The target is an AMP-binding protein from the Geobacillus thermoleovorans group.

Target sequence: MHARELIQRGAKYYANHTGVIFQGKSLTFEQVLRRSNKLANALLRMGLKKGDRVASLLSNSLQSVEIDFALLLSGLVRVPLNTRLSENEHRHMINETDAKAILFTEEFTDRVTALKPTLSSVEHYFQLNSTPNHSWILSLEQAC

Starting minibinder: DDDDDDERLYLILFIILILLALQRLLNSDEDAVITFIFPDGSTITLKQDKDSPYVDVYFKNPDGDVVGYVRLRKNQ

Modelled complex:
């Protein structure tokens, strides 16, 4: 397996000569890969397994893009929820996919709280960007 | 050989990152401008204006010339 050597050789050249700029912040591809792997490991440590469906209701940021990448790298199945949809449409998509977890940025906490009583498959609720106000919500940043 | 395969793998992963970012913009309605920079200095820029039904994709060469443009309709 060349994974470690691959990271060292490829990251030295390609990852540092490629980059992402979002809203005035920039990261090299090496930084994105490192941060995404950290997120992927945290999700797996918290009880998610390859093949589990993970819904996401996130505002746009470098972090949300990194989360999508982390879900892909860990073998979790992405269920990206369109933020423009109604509560009923979100409920339908989450239940139709049998999602095991939902990841959401803090501005969607009220939406997810309203959904919770009707989501029979969701076992994990992970919030981003601030400390959760509810015992049933875990902070993904603190789990890293 | 192995070095060429490694370089190809990292480029593929970077393209996947771009596609994931595009999918996210298609499922949202927020102002966003995301620029991906390749080793040769060429770029891909994804642009979303709030309340527009579109996400715009700009391809520029290393000199900064627009060499490609795609306009995609947002989901729903």
């Amino acid at each position: 397996m060349h994974a470690r050597e691959l990271i060292q050789r490829g990251a030295k050249y390609y990852a540092n000569h490629t980059g992402v700029i979002f809203q005035g912040k920039s990261l090299t591809f090496e930084q994105v890969l490192r941060r995404s792997n950290k997120l992927a490991n945290a999700l797996l440590r918290m009880g998610l397994k390859k093949g589990d469906r993970v819904a996401s209701l996130l505002s746009n940021s470098l972090q949300s893009v990194e989360i999508d990448f982390a879900l892909l790298l860990s073998g979790l199945v992405r269920v990206p929820l369109n933020t423009r949809l109604s509560e009923n449409e979100h409920r339908h998509m989450i239940n139709e996919t049998d999602a095991k977890a939902i990841l959401f940025t803090e501005e969607f906490t009220d939406r997810v709280t309203a959904l919770k009583p009707t989501l029979s498959s969701v076992e994990h609720y992970f919030q981003l960007n601030s400390t959760p106000n509810h015992s049933w919500i875990l902070s993904l940043e603190q789990a890293c | 050989d192995d070095d060429d395969d490694d370089e190809r793998l990292y480029l593929i992963l970077f393209i996947i990152l771009i596609l994931l970012a595009l999918q996210r913009l298609l499922n949202s309605d927020e102002d966003a401008v995301i620029t991906f920079i390749f080793p040769d200095g060429s770029t891909i820029t994804l642009k979303q204006d709030k309340d527009s039904p579109y996400v715009d994709v700009y391809f520029k060469n290393p000199d900064g010339d627009v060499v490609g443009y795609v306009r995609l309709r947002k989901n729903q």

All structures and changes in binding here were computed, not measured.

## Mutant 1

Engineered into the starting design, E7D+L13M+F14V+L17I loosened predicted binding. All four sat in the binder's first helix. L17 had reached target F29, V32, V65 and F69, whereas isoleucine kept only F69. M13 traded target F29 for L33, V14 lost target T18, and D7 lost target Y14. Poorer coverage of this hydrophobic patch was the likely cost.

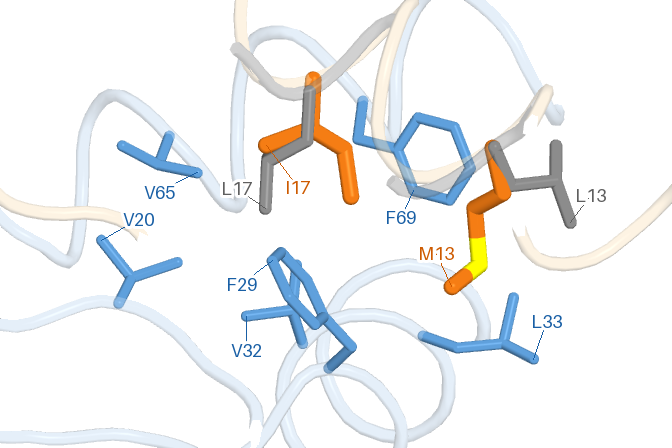
L17I and L13M near target F29, V32, L33, V65 and F69, with old side chains gray, new ones orange and target residues blue. Each close-up shows one of several predicted models, with close polar atoms joined by dashes; the text counts only contacts that most of the models share.

## Mutant 2

E7A+L25P was evaluated, and the prediction was strongly unfavorable. Binder E7 had rested against target Y14 and L25 against target N60, but the mutant could not be placed reliably. Proline lacks a backbone NH and may have disrupted the helix.

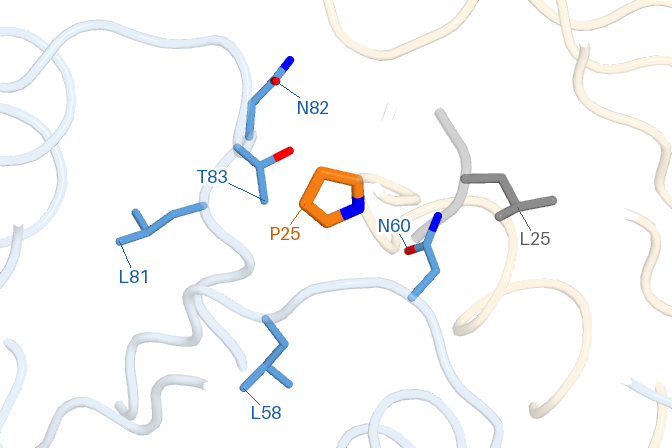
L25P laid onto the earlier design's pose, near target L58, N60 and N82.

## Mutant 3

For predicted binding, D3W+F14L was highly detrimental. Binder position 3 had no stable contact before or after. F14 had lain against target T18 and F29, while leucine only grazed G19 and F29. Losing the ring may have mattered, but the tryptophan could not be ruled out.

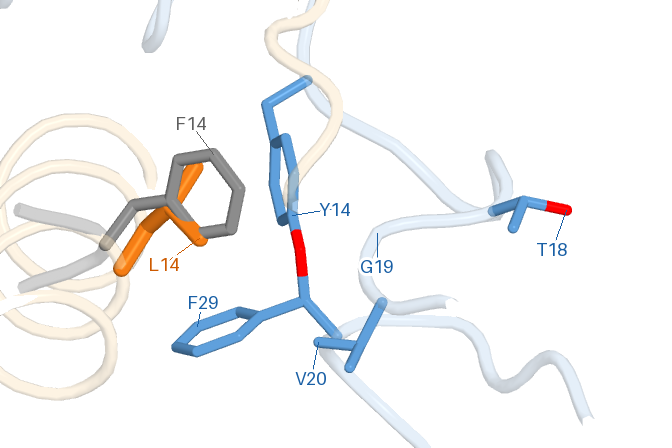
F14L near target T18, G19 and F29.

## Mutant 4

The model said D3S+K74S left the interface about as strong. S3, near the binder's N-terminus, picked up target Y13, and loop position 74 skimmed target R84 with either side chain. Both looked peripheral, and the starting sequence remained the working design.

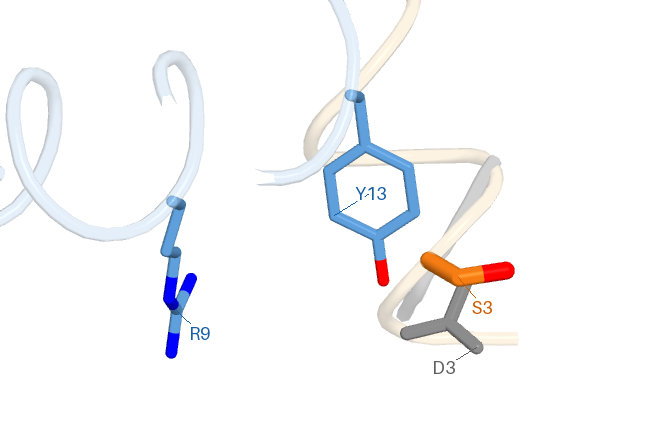
D3S near target R9 and Y13.

## Mutant 5

Predicted affinity for D6E+S28T improved. In the loop after the binder's first helix, T28 kept serine's hydrogen bond to target N60, added packing there, and made a backbone hydrogen bond to target R84. E6 gave up aspartate's salt bridge with target R9. Threonine's extra methyl plausibly seated the loop better, though it was not tested alone. This became the working design.

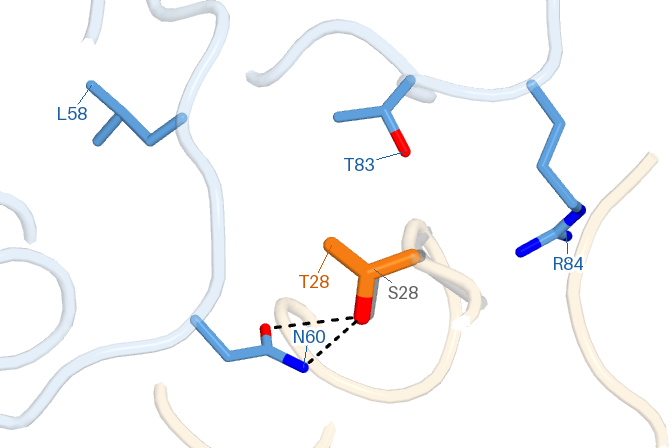
S28T near target N60, T83 and R84.

## Mutant 6

Added to the working design, E7Y+R24Y+P39T+Q76L sharply loosened predicted binding. Binder R24 had formed a salt bridge with target D68 and hydrogen-bonded to the L58 backbone. Tyrosine moved to target N60, S61 and V65 instead, and binder L17 lost target V32 and V65, suggesting that the ring crowded the helix. Y7 leaned more on target Y14, T39 lost target T18, and L76 stayed marginal.

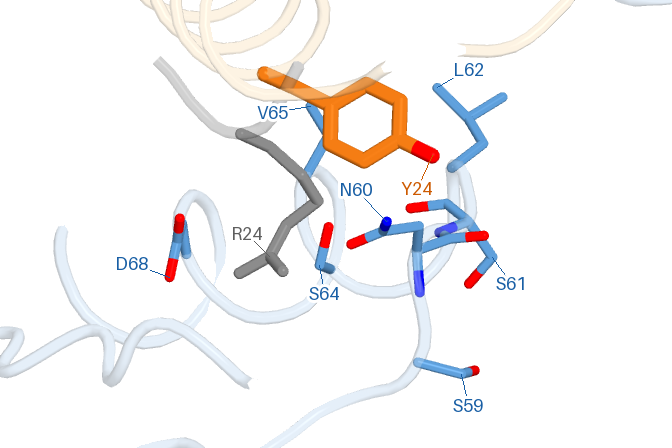
R24Y near target N60, S61, V65 and D68.

## Mutant 7

D3N+L11V came out neutral in the prediction. N3 only brushed target G10, and V11 met target Y14 just as leucine had, so a smaller hydrophobic residue seemed sufficient at that point on the binder helix.

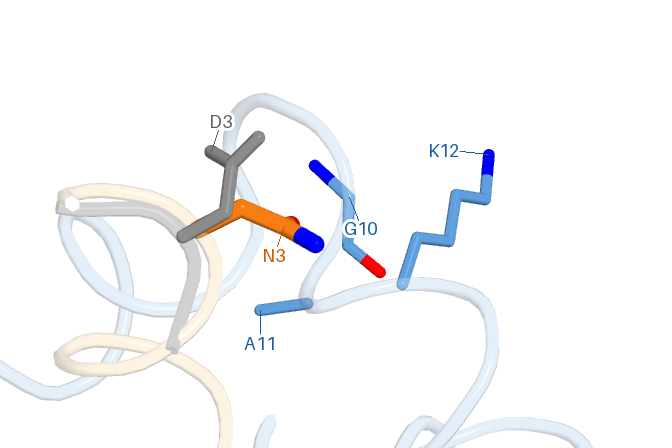
D3N near target G10, A11 and K12.

## Mutant 8

For predicted binding, R24Q+I37S was neutral. Q24 lost the salt bridge to target D68 but hydrogen-bonded to target N60 and the L58 and S59 backbone. In the binder's first strand, S37 gave up packing against target I21, kept the backbone pairing with target G19 and added another hydrogen bond there. The new polar contacts may have offset the losses.

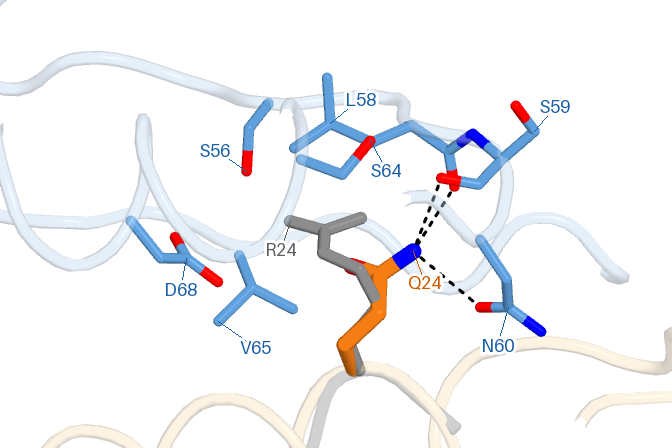
R24Q near target L58, S59, N60 and D68.

## Mutant 9

The model said Q23R+N27S weakened the interface. Binder Q23 had hydrogen-bonded to target R78, and arginine put a positive charge beside it instead. At the helix end, N27 had packed against target N82 and bonded to T83, while serine made only a backbone hydrogen bond to N82. Repulsion and looser anchoring could both have contributed.

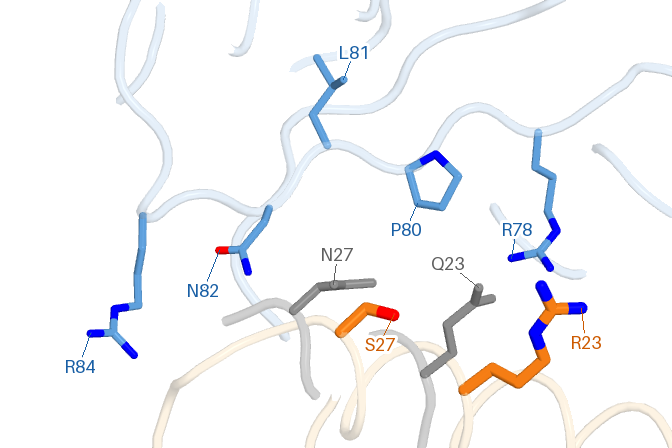
N27S and Q23R near target R78, N82 and R84.

## Mutant 10

Predicted affinity for L25I+F38N was severely compromised. I25 had less contact with target N60 than leucine did, and binder position 38 was marginal to target H17 and T18 either way. These small changes hardly explained the drop. A β-branched residue in the helix or a lost aromatic in the strand may have unsettled the binder's fold.

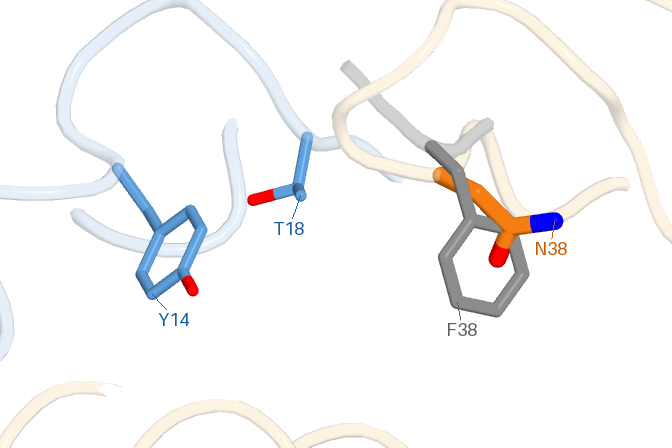
F38N near target Y14 and T18.

## Mutant 11

Introduced into the working design, I34Y+I37V tightened predicted binding. I34, in the binder's first strand, had touched only target F22. Tyrosine kept that, extended to target N60, S61 and V65, and hydrogen-bonded to S64 and the S61 backbone. V37 retained the pairing with target G19 and the contact with I21. A ring tipped with a hydroxyl appeared to suit this partly polar site, and both substitutions were carried forward.

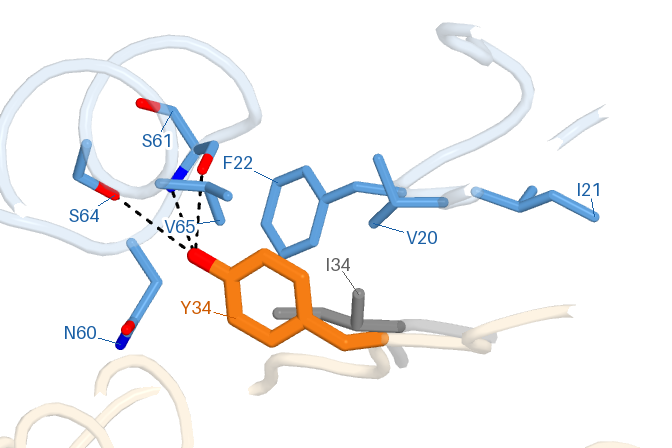
I34Y near target F22, N60, S61, S64 and V65.

## Mutant 12

L20M+V33T was assessed, and the computed verdict was neutral. In the binder helix, methionine covered target D68, F69 and R78 as leucine had, consistent with their similar size and hydrophobicity. Strand position 33 stayed at the fringe of target I21, F22 and Q23.

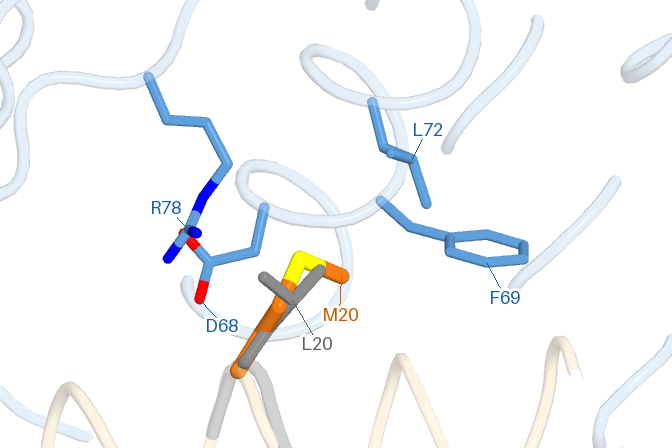
L20M near target D68, F69 and R78.

## Mutant 13

E6D+Y10F+Y34I+N61D was detrimental to predicted binding. D6 restored the salt bridge to target R9, but I34 fell back to target F22 alone. F10 lost tyrosine's hydrogen bonds to the backbone of target L6 and G10, and binder position 61 stayed off the interface. The result fitted a useful role for Y34 without isolating it.

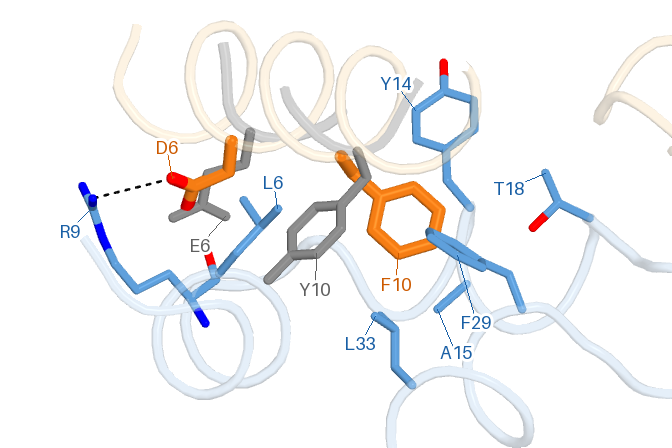
Y10F and E6D near target L6, R9, Y14 and F29.

## Mutant 14

According to the model, E6R+R24F+E30D+Q76H weakened the interface. F24 lay against target D68 without arginine's salt bridge or any hydrogen bond to replace it, probably a poor trade. In the binder loop, the shorter D30 still bonded to target N60 but lost its backbone and S59. R6 and H76 made no lasting contact.

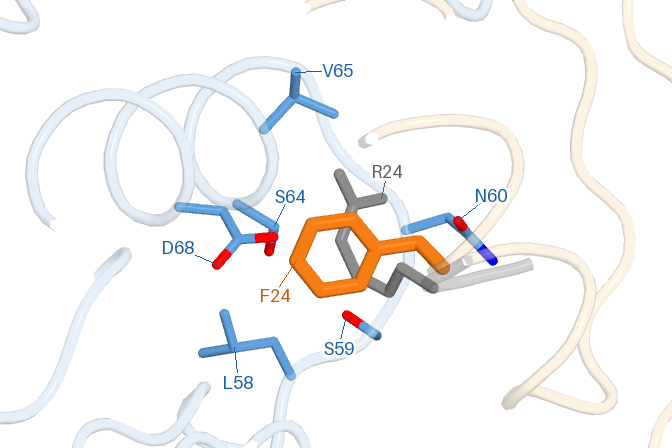
R24F near target L58, S64, V65 and D68.

## Mutant 15

Predicted affinity for Y10F+L13I was essentially unaltered. F10 kept target Y14 and F29 while losing L6, L33 and both hydrogen bonds, and I13 met target F69 as leucine had. The hydroxyl of binder Y10 therefore looked dispensable, making it a less likely cause of the drop in mutant 13.

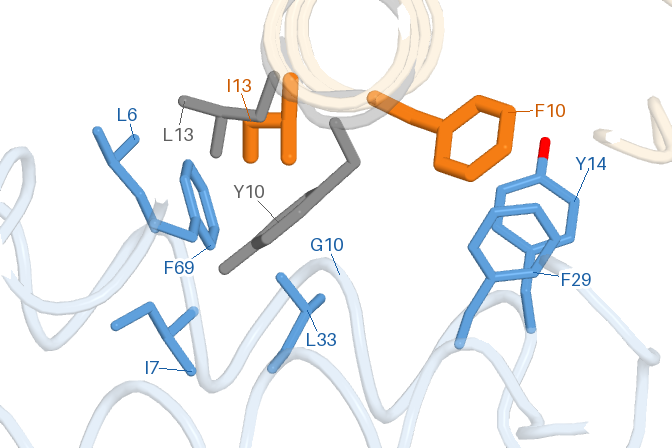
Y10F and L13I near target Y14, F29 and F69.

## Mutant 16

Built into the working design, L11R+F14L+V37I+Q48E preserved predicted binding. L14 lost target F29 and only grazed G19, while I37 added target T18. R11 lost a faint contact with target Y14, and E48 stayed marginal to target N60. F14L was thus tolerable here, unlike in the combination in mutant 3, perhaps because I37 or Y34 compensated.

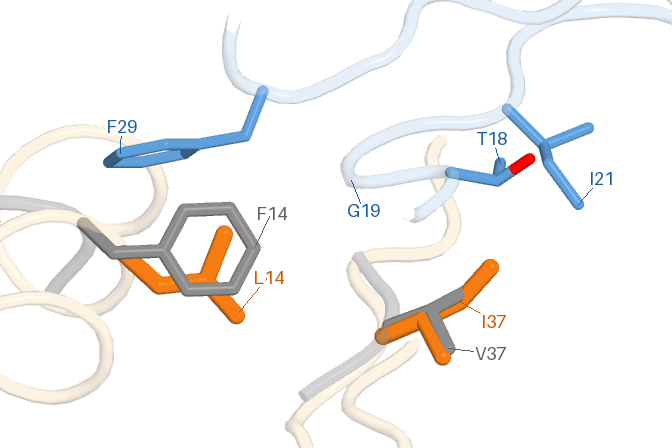
V37I and F14L near target T18, G19, I21 and F29.

## Mutant 17

E6P+F14Y+N27S+F36K was evaluated, and the predicted effect was very unfavorable. No dependable complex emerged. Binder F14 had contacted target G19 and F29, F36 had covered target V20, and N27 had held target N82 and T83. Polar groups on those hydrophobic surfaces, the shorter serine and a helix proline were all possible causes.

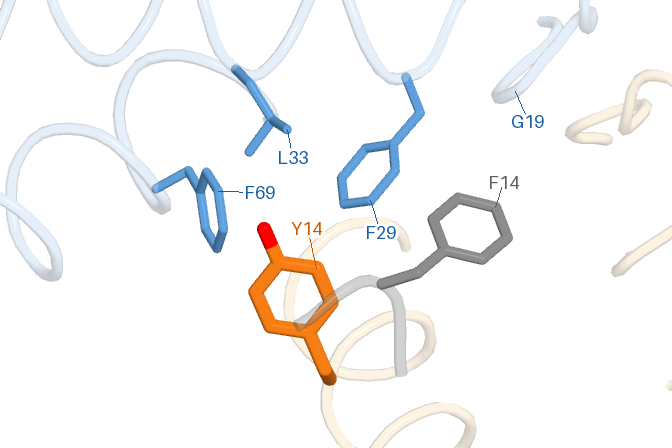
F14Y laid onto the earlier design's pose, near target G19, F29 and F69.

## Mutant 18

For predicted binding, E6Q+F14S+T28Y+V37L was very detrimental, and the binder shifted position. S14 scarcely reached target F29, and L37 lost the backbone pairing with target G19. Y28 swapped threonine's hydrogen bonds to target N60 and R84 for one to the L58 backbone and packing against N60, L81 and N82. Q6 found target Y13. Less bulk at 14 and more at 28 may have displaced the helix.

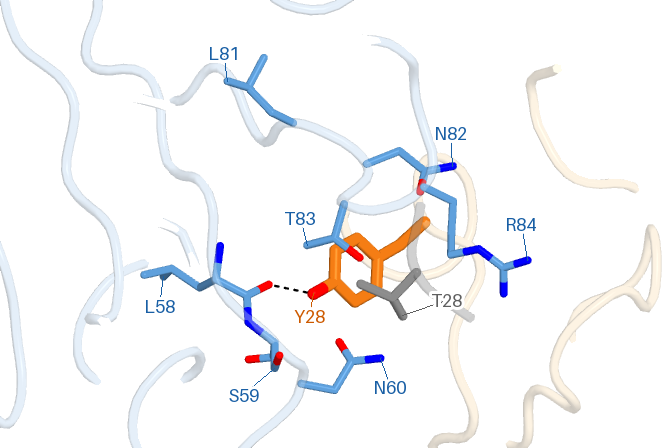
T28Y near target L58, N60, L81 and N82.

## Mutant 19

The model said Y10I+L25M+T45V+P62A strengthened the interface. I10 kept target Y14 and F29, and exchanged tyrosine's hydrogen bonds and contacts with L6 and L33 for A11 and A15. Binder E6 also gained target A11. M25 only skimmed target N60, as leucine had, and V45 and A62 were off the interface. A compact side chain at 10 may have fitted the target helix better, though effects on the binder's fold were also possible. All four were kept.

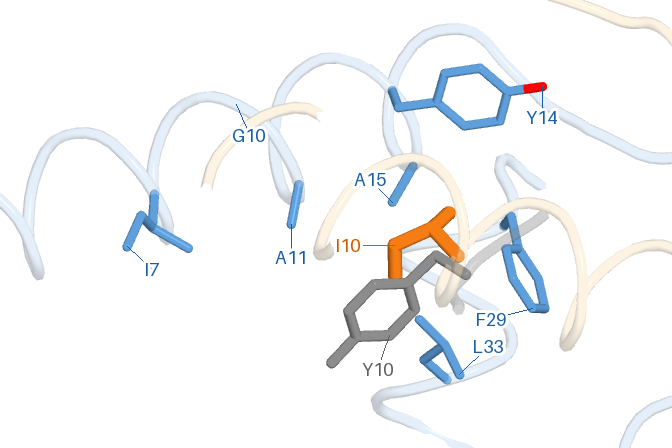
Y10I near target A11, Y14, A15 and F29.

## The final design

Mutant 19 was the best overall, with predicted binding far better than the start and a confidently modelled interface. It carried D6E+Y10I+L25M+S28T+I34Y+I37V+T45V+P62A.

Final sequence: DDDDDEERLILILFIILILLALQRMLNTDEDAVYTFVFPDGSTIVLKQDKDSPYVDVYFKNADGDVVGYVRLRKNQ

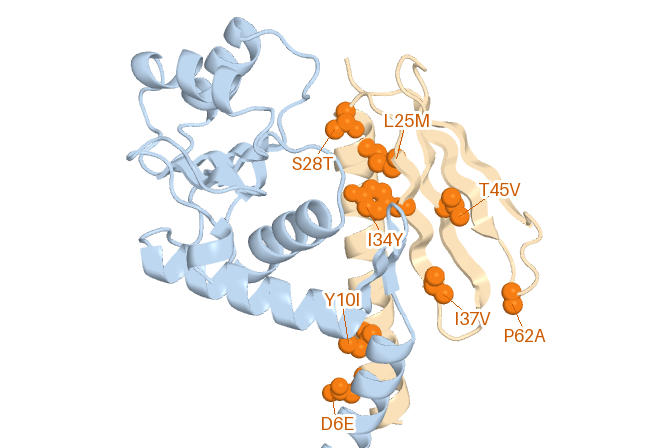
The final complex, with the target pale blue, the binder pale orange and side chains that differ from the start as orange spheres.

## What this target wants

The predictions favored a hydrophobic helix face, at binder positions 10, 13, 14, 17 and 20, over target Y14, F29, V32, V65 and F69. Isoleucine at 10, phenylalanine at 14 and leucine at 17 were the best-supported choices, while 13 accepted isoleucine and 20 methionine.

Toward the helix end, they favored polar partners: Q23 for target R78, arginine or glutamine at 24, N27 for target N82 and T83, and T28 and E30 for target N60. In the strand, they favored Y34 reaching from target F22 to S64, F36 over target V20, and backbone pairing of binder 35 and 37 with target I21 and G19.

The features to avoid, all inferred from combined substitutions, were helix prolines, positive charge at 23, aromatics at 24 or 28, small or polar residues at 14, and polar replacements for F36 or F38.